# Fitting an antibody to GlpE

A loop glutamate, with aspartates and hydrophobic side chains nearby, marks this site on the thiosulfate sulfurtransferase GlpE of *Proteus mirabilis*. The binder is an antibody Fv. Nothing here is measured: structures and outcomes are all model predictions.

Target: MDSFQFLSVEQAYQFWVSQSAILVDVRDPQSYRLGHATGAFHLTNDTLNQFLQDADFDVPVMVMCYHGHSSQGAAQYLVNMGFETVYSINGGFEAWLREFPQAITSLQ

Starting design: VH: QVQLVQSGAEVKKPGASVKVSCKASGYNFDFSNMHWVRQAPGQGLEWMGRIAVKLGKKKYAPRLQDRVTMTRDTSTSTVYMELSSLRSEDTAVYYCARLRIRSKTKDYWGQGTTVTVSS VL: DVVMTQSPLSLPVTLGQPASISCKSSQSLLHSDGNTYLNWFQQRPGQSPRRLIYEASNRASGVPDRFSGSGSGTDFTLKISRVEAEDVGVYYCMQTLQGPLTFGQGTRLEIK

Structure prediction before any mutation:
Amino acid sequence: MDSFQFLSVEQAYQFWVSQSAILVDVRDPQSYRLGHATGAFHLTNDTLNQFLQDADFDVPVMVMCYHGHSSQGAAQYLVNMGFETVYSINGGFEAWLREFPQAITSLQ
Amino acid sequence: QVQLVQSGAEVKKPGASVKVSCKASGYNFDFSNMHWVRQAPGQGLEWMGRIAVKLGKKKYAPRLQDRVTMTRDTSTSTVYMELSSLRSEDTAVYYCARLRIRSKTKDYWGQGTTVTVSS
Amino acid sequence: DVVMTQSPLSLPVTLGQPASISCKSSQSLLHSDGNTYLNWFQQRPGQSPRRLIYEASNRASGVPDRFSGSGSGTDFTLKISRVEAEDVGVYYCMQTLQGPLTFGQGTRLEIK
Repeated sequence: MDSFQFLSVEQAYQFWVSQSAILVDVRDPQSYRLGHATGAFHLTNDTLNQFLQDADFDVPVMVMCYHGHSSQGAAQYLVNMGFETVYSINGGFEAWLREFPQAITSLQ
Repeated sequence: QVQLVQSGAEVKKPGASVKVSCKASGYNFDFSNMHWVRQAPGQGLEWMGRIAVKLGKKKYAPRLQDRVTMTRDTSTSTVYMELSSLRSEDTAVYYCARLRIRSKTKDYWGQGTTVTVSS
Repeated sequence: DVVMTQSPLSLPVTLGQPASISCKSSQSLLHSDGNTYLNWFQQRPGQSPRRLIYEASNRASGVPDRFSGSGSGTDFTLKISRVEAEDVGVYYCMQTLQGPLTFGQGTRLEIK
């Protein structure tokens, strides 16, 4: 069975800068709204079907949750749907906030 | 044991269609992508397209997209490739392949299906 | 489409000697993720293709270490350090950077 890959938050930031992968955020709506990596697509039950319809399965996807644990299940799901390259970001949004606060969109 | 077993050889006239099957076993068929690659006699390999099995999402080579259709039947773990409006230059061996285009995962290929188009 | 050009197209080699195959792409195969999406395949007589090398230089599982890939950007090389009888066949480079996926014309390796 094909598997997702682990990705450090530093490597995720490099992909984000170069726009070489789609960043998706799987956190709950309130957490996403309060602060998220700038440009992250909010992947929820309500947005999932449209994401699967619109996405180019050849473009890499990196999945962010709070701490890098629940994003692993979401990443494996996307692999199973046919995406060629899917990453789970180690440390999640907590690590992103700590390391790259300049790359966050927030409500105050 | 992973196996991809393709349907037998076909002889067709120009203007006809051909549908080649590829039956998979030994792995999780639903969570895979299947590619089709063909090889004309004495020629190199040509990628035709792929299907993401779970959703049935397809991507075809632009040169063939008007004539090729890829489908799957999850109940029989089988992928199909249909090529319409056949021409003599479509004479080739047709392969199905379970592979990832940007991954270290092991590849598996079918045995090939010879399709001959002759008037 | 990305055009892949191989040379030589025919490669007679003395058993036990090295062999080298060149592949050039019409555009860089370096992705912004830092990976180079160039592959080498082997097709033995009467058999389906087999991937030897992925990401320009990484050997696929079960591939003997006498096979090596190198190169970057648009210029790539497959080397066989010591050709064995079982290496007879046609070798293809293939790019997986963008669709449509494209192969080189093939290099036929034969023992002379």

Numbering is sequential along each chain. Each step mutates the incumbent, the best design so far.

## Step 1

Would heavy-chain K54R and R102N with light-chain S32P make predicted binding worse or better?

Result: Worse, so the starting design stays. Heavy-chain Arg54 still touches target Met81, and light-chain Pro32 meets target Phe15. Heavy-chain Asn102 hydrogen-bonds to target Thr85 instead of Asp58's backbone. Despite gains elsewhere, its neighbours Arg100 and Ile101 lose bonds to target Asp2, Phe83 and Glu84, suggesting a disturbed CDR-H3.

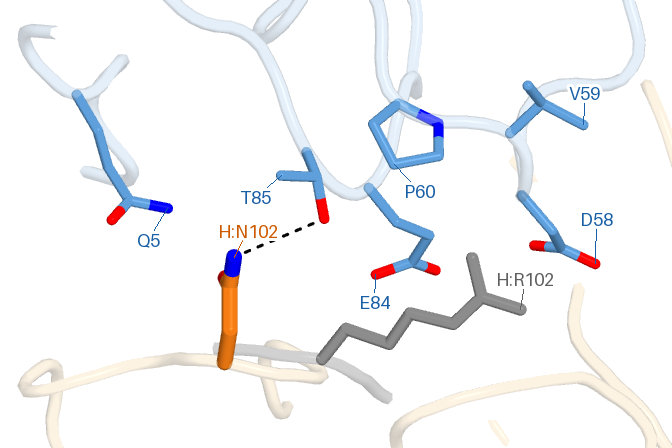
Heavy-chain R102N (old side chain gray, new orange) near target Asp58, Glu84 and Thr85 (blue). These views use one predicted model apiece and draw its polar contacts as dashes; the discussion ignores those that don't recur across predictions.

## Step 2

Do heavy-chain K54V and K59Q raise, lower or preserve predicted binding?

Result: They lower it sharply and are dropped. The lysines had touched target Met81 and paired with Asp56 and Asp58, respectively. Lost charge pairing may matter, but the variant cannot be placed reliably, so its contacts are unknown.

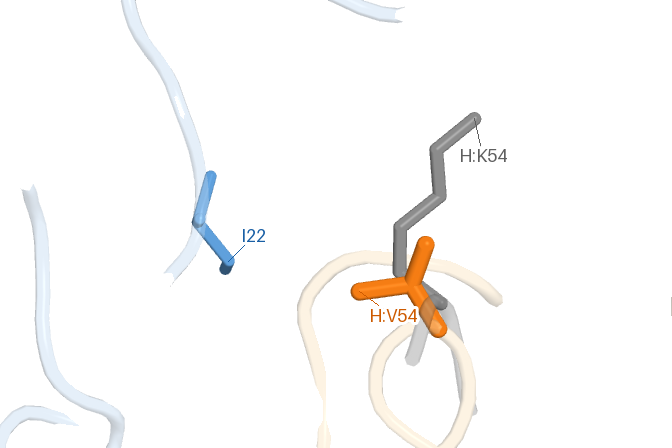
Heavy-chain K54V with target Ile22, the old binder overlaid on the new pose.

## Step 3

Up, down or flat: where do heavy-chain F31E and light-chain H31R send computed binding?

Result: Up, making a new incumbent. Light-chain residue 31 leaves target Pro60 to lie against Phe15 and hydrogen-bond to Thr85, tasks suited to arginine's long stem and polar tip. Heavy-chain Glu31 touches target Asn80 as phenylalanine did. Neither mutation is tested alone.

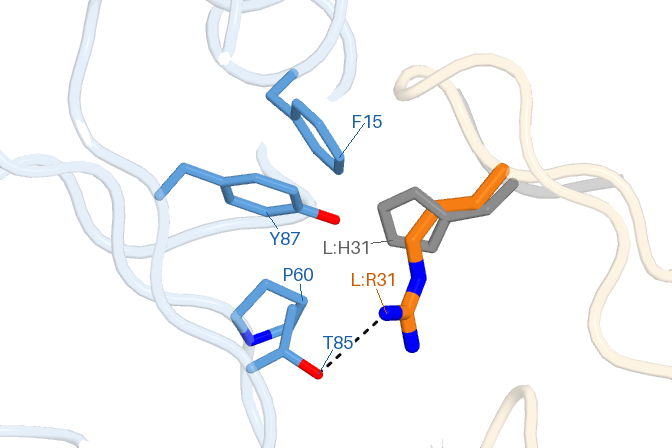
Light-chain H31R with target Phe15, Pro60 and Thr85, the old binder overlaid on the new pose.

## Step 4

Do heavy-chain L55V and I101S with light-chain S32P and G99F hurt or help modelled binding?

Result: They help, and all carry forward. Heavy-chain Ser101 adds hydrogen bonds to target Glu84, plausibly a better partner for a carboxylate than isoleucine. Light-chain Pro32 spans target Gln14 and Phe15, and light-chain Phe99 reaches target Asp58 and Glu84. Heavy-chain Val55 keeps target Phe57 but gives up Leu52 and Met81.

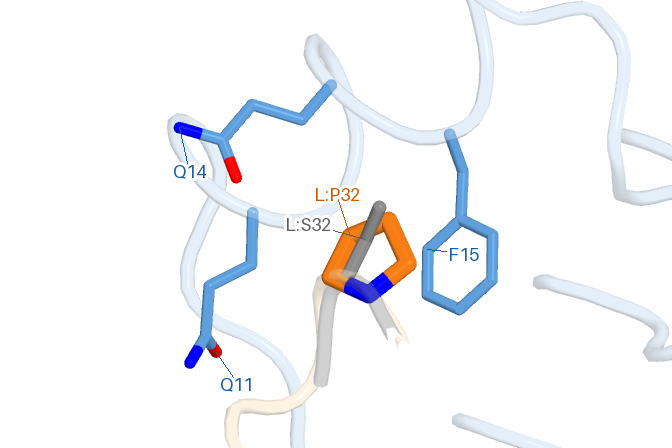
Light-chain S32P beside target Gln11, Gln14 and Phe15.

## Step 5

Is heavy-chain K59N with light-chain Y37H a predicted improvement?

Result: No; it is about level, and the incumbent stays. Heavy-chain Asn59 replaces salt bridges to target Asp56 and Asp58 with a hydrogen bond to Asp56, so a charge here seems dispensable. Light-chain residue 37 hardly engages the target in either form.

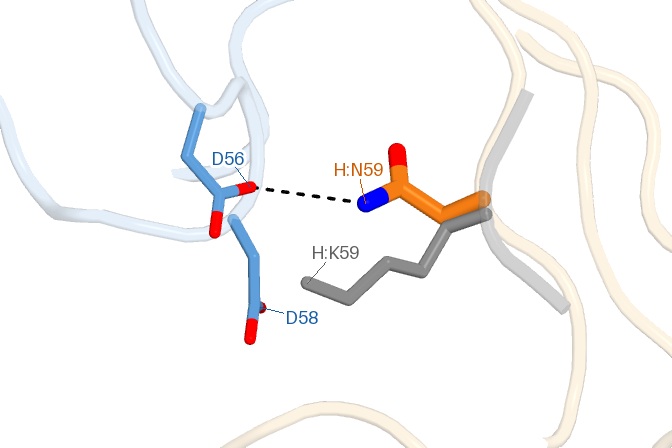
Heavy-chain K59N beside target Asp56 and Asp58.

## Step 6

Would heavy-chain A52V, S101R and R102N with light-chain R31M make expected binding worse or better?

Result: Neither, and none is kept. Heavy-chain Arg101 pairs with target Asp58, and heavy-chain Val52 adds target Gly82. However, light-chain Met31, lacking a side-chain donor, loses the bond to target Thr85, and heavy-chain Asn102 withdraws from target Gln5. Gains and losses may cancel.

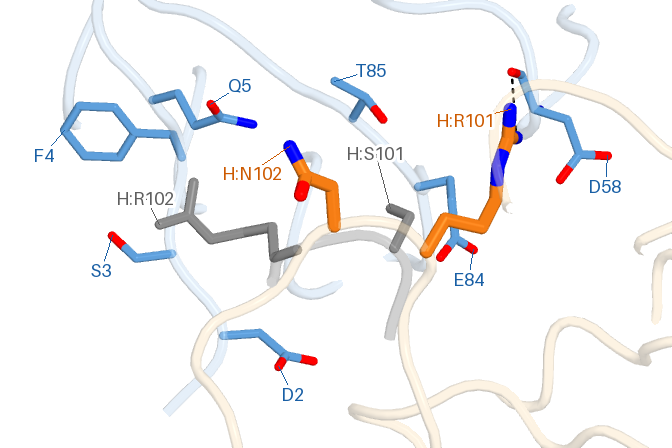
Heavy-chain S101R and R102N with target Gln5, Asp58 and Glu84.

## Step 7

Do heavy-chain R102S and light-chain N35K raise, lower or preserve computed binding?

Result: They raise it slightly and join the incumbent. Target Gln5 changes partners: heavy-chain Ser102 largely releases it, while light-chain Lys35, longer than asparagine, reaches it with a hydrogen bond. Heavy-chain Arg98 also gains a salt bridge to target Asp2.

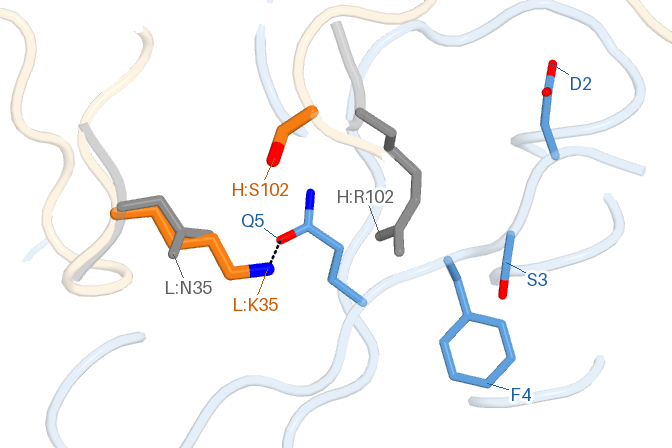
Heavy-chain R102S and light-chain N35K near target Asp2 and Gln5.

## Step 8

Is predicted binding up, down or flat with heavy-chain T105S and light-chain T96S?

Result: Flat; the incumbent stands. Both swaps keep a hydroxyl. Heavy-chain Ser105 gains a hydrogen bond to target Asp2, while heavy-chain Glu31 slips off target Asn80. Light-chain residue 96 makes no lasting contact either way.

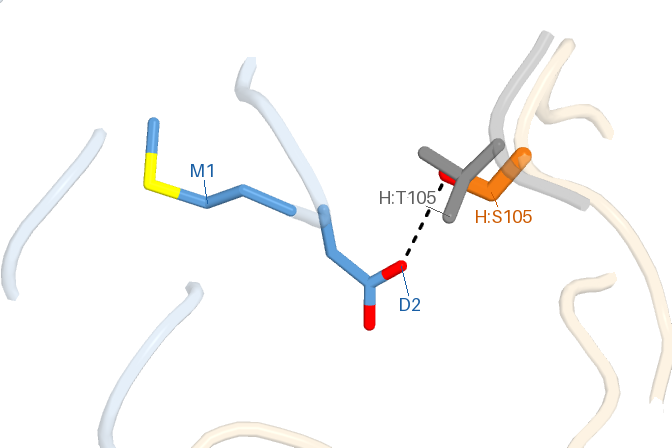
Heavy-chain T105S beside target Met1 and Asp2.

## Step 9

Do heavy-chain E31T, H35K and K59H hurt or help modelled binding?

Result: They help slightly and carry forward. Heavy-chain Lys35 forms a salt bridge with target Glu84, where histidine made no stable contact. Heavy-chain His59 holds target Asp58 by a hydrogen bond instead of a salt bridge. Heavy-chain Thr31 stays against target Asn80, and shedding a negative charge may suit this acidic site.

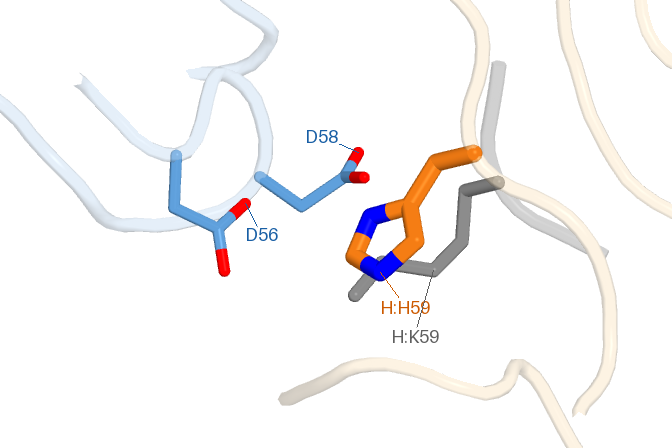
Heavy-chain K59H beside target Asp56 and Asp58.

## Step 10

Do heavy-chain K35H, V55L, H59K and S102R improve predicted binding?

Result: No; it is about unchanged, and the incumbent remains. Heavy-chain Leu55 regains target Leu52 and Met81, heavy-chain Lys59 pairs with target Asp56 and Asp58, and heavy-chain Arg102 returns to target Gln5. Heavy-chain His35 and Ser101 lose contacts with target Glu84, perhaps offsetting those gains.

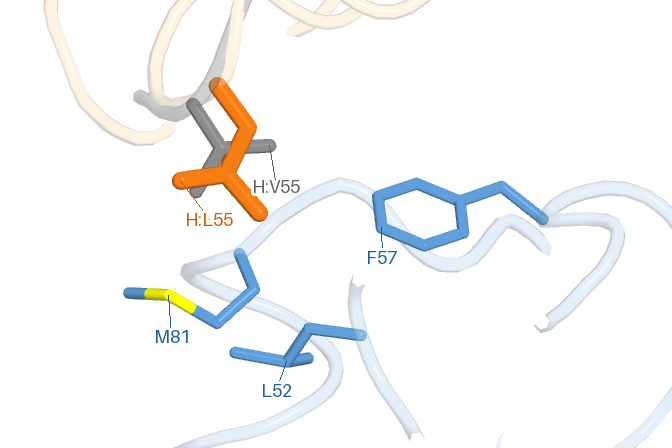
Heavy-chain V55L with target Leu52, Phe57 and Met81.

## Step 11

Would light-chain P32L, G34S and K35T make computed binding worse or better?

Result: Worse, so they are discarded. Light-chain Leu32 keeps proline's partners, and Ser34 gains a hydrogen bond to target Gln11. The shorter light-chain Thr35 loses its bond to target Gln5, as heavy-chain Ser101 does to target Thr85. Replacing proline and glycine may also unsettle the shape of CDR-L1.

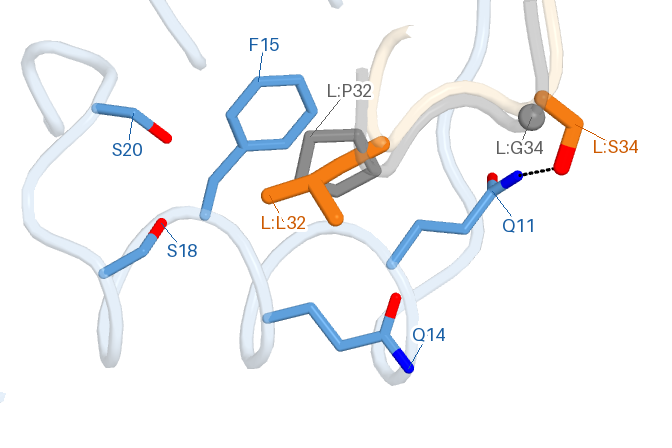
Light-chain P32L and G34S near target Gln11, Gln14 and Phe15.

## Step 12

Do heavy-chain A52L and light-chain P32V raise, lower or preserve expected binding?

Result: They lower it greatly; the incumbent holds. Heavy-chain Leu52 still meets target Phe57, and light-chain Val32 still meets target Gln14 and Phe15. Other binder residues lose contacts with target Phe15, Asp58 and Thr85 but gain some elsewhere. Crowding by leucine or lost proline rigidity is possible, though the contacts do not explain so large a drop.

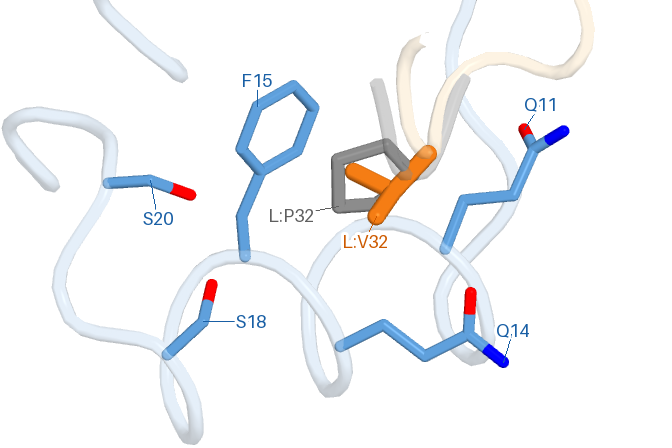
Light-chain P32V beside target Gln14 and Phe15.

## Step 13

Do heavy-chain T31H, K54G and K57S leave predicted binding up, down or flat?

Result: Down, and none is retained. Heavy-chain His31 keeps target Asn80, but heavy-chain Gly54 has no side chain to offer target Met81. Heavy-chain Ser57 still touches target Phe57 yet loses lysine's hydrogen bonds to the target backbone at Leu52, Gln53 and Ala55. Lost reach is a likely cause.

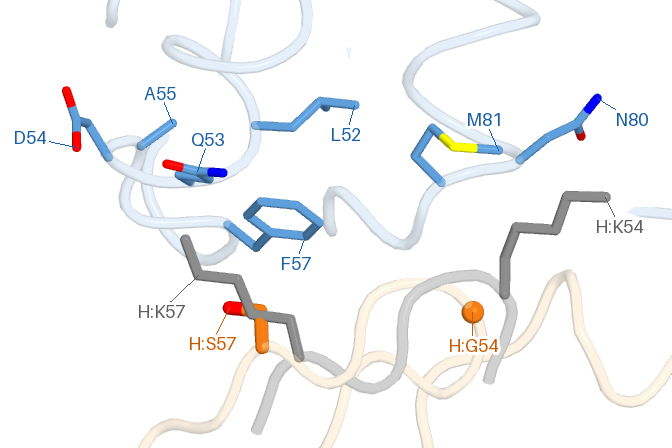
Heavy-chain K57S and K54G with target Leu52, Gln53, Ala55, Phe57 and Met81.

## Step 14

Do heavy-chain K54Y and S101R improve modelled binding?

Result: No; it is much the same, so the incumbent stays. Heavy-chain Tyr54 rests on target Met81 as lysine did. Heavy-chain Arg101 pairs with target Asp2 and bonds to the backbone of Val79 and Phe83. Heavy-chain Arg98 and Arg100 lose their salt bridges to that aspartate, so the new charge apparently just displaces others.

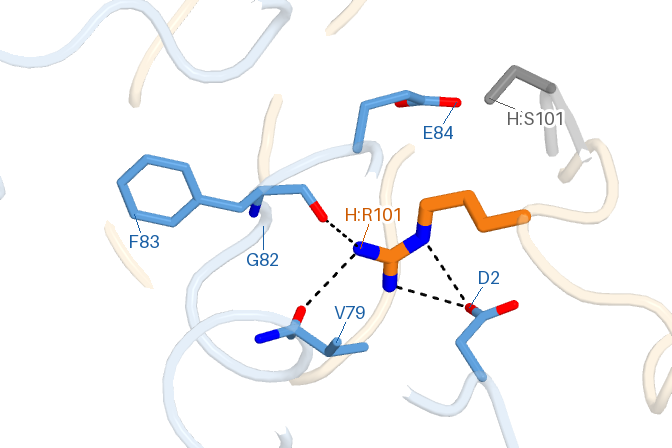
Heavy-chain S101R with target Asp2, Val79, Phe83 and Glu84, the old binder overlaid on the new pose.

## What GlpE wants from a binder

The best design comes from step 9, with a confidently modelled interface and far better predicted binding than the start. It carries heavy-chain F31T, H35K, L55V, K59H, I101S and R102S, and light-chain H31R, S32P, N35K and G99F.

Final design: VH: QVQLVQSGAEVKKPGASVKVSCKASGYNFDTSNMKWVRQAPGQGLEWMGRIAVKVGKKHYAPRLQDRVTMTRDTSTSTVYMELSSLRSEDTAVYYCARLRSSSKTKDYWGQGTTVTVSS VL: DVVMTQSPLSLPVTLGQPASISCKSSQSLLRPDGKTYLNWFQQRPGQSPRRLIYEASNRASGVPDRFSGSGSGTDFTLKISRVEAEDVGVYYCMQTLQFPLTFGQGTRLEIK

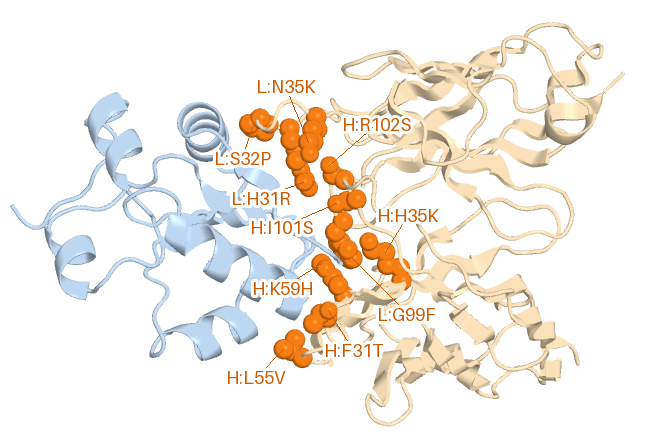
The final complex, target pale blue and binder pale orange, with side chains that differ from the start as orange spheres.

Because the mutations come in groups, individual preferences are inferences. On the heavy chain, the predictions favor positive charges and hydrogen-bond donors facing the target's acids: Lys35 and Ser101 for Glu84, Arg50 and histidine or lysine at 59 for Asp58, and Arg98 and Arg100 for Asp2. They also favor a long heavy-chain Lys57 reaching the target backbone, and a small residue 52 with valine or leucine at 55 against target Phe57.

On the light chain, they favor Arg31, Pro32 and Asp33 around target Phe15, and Lys35 reaching target Gln5.

They disfavor combinations that shorten heavy-chain Lys54 or Lys57, put leucine at heavy-chain 52, or replace light-chain Pro32. New contacts that cost existing ones often bring no predicted gain.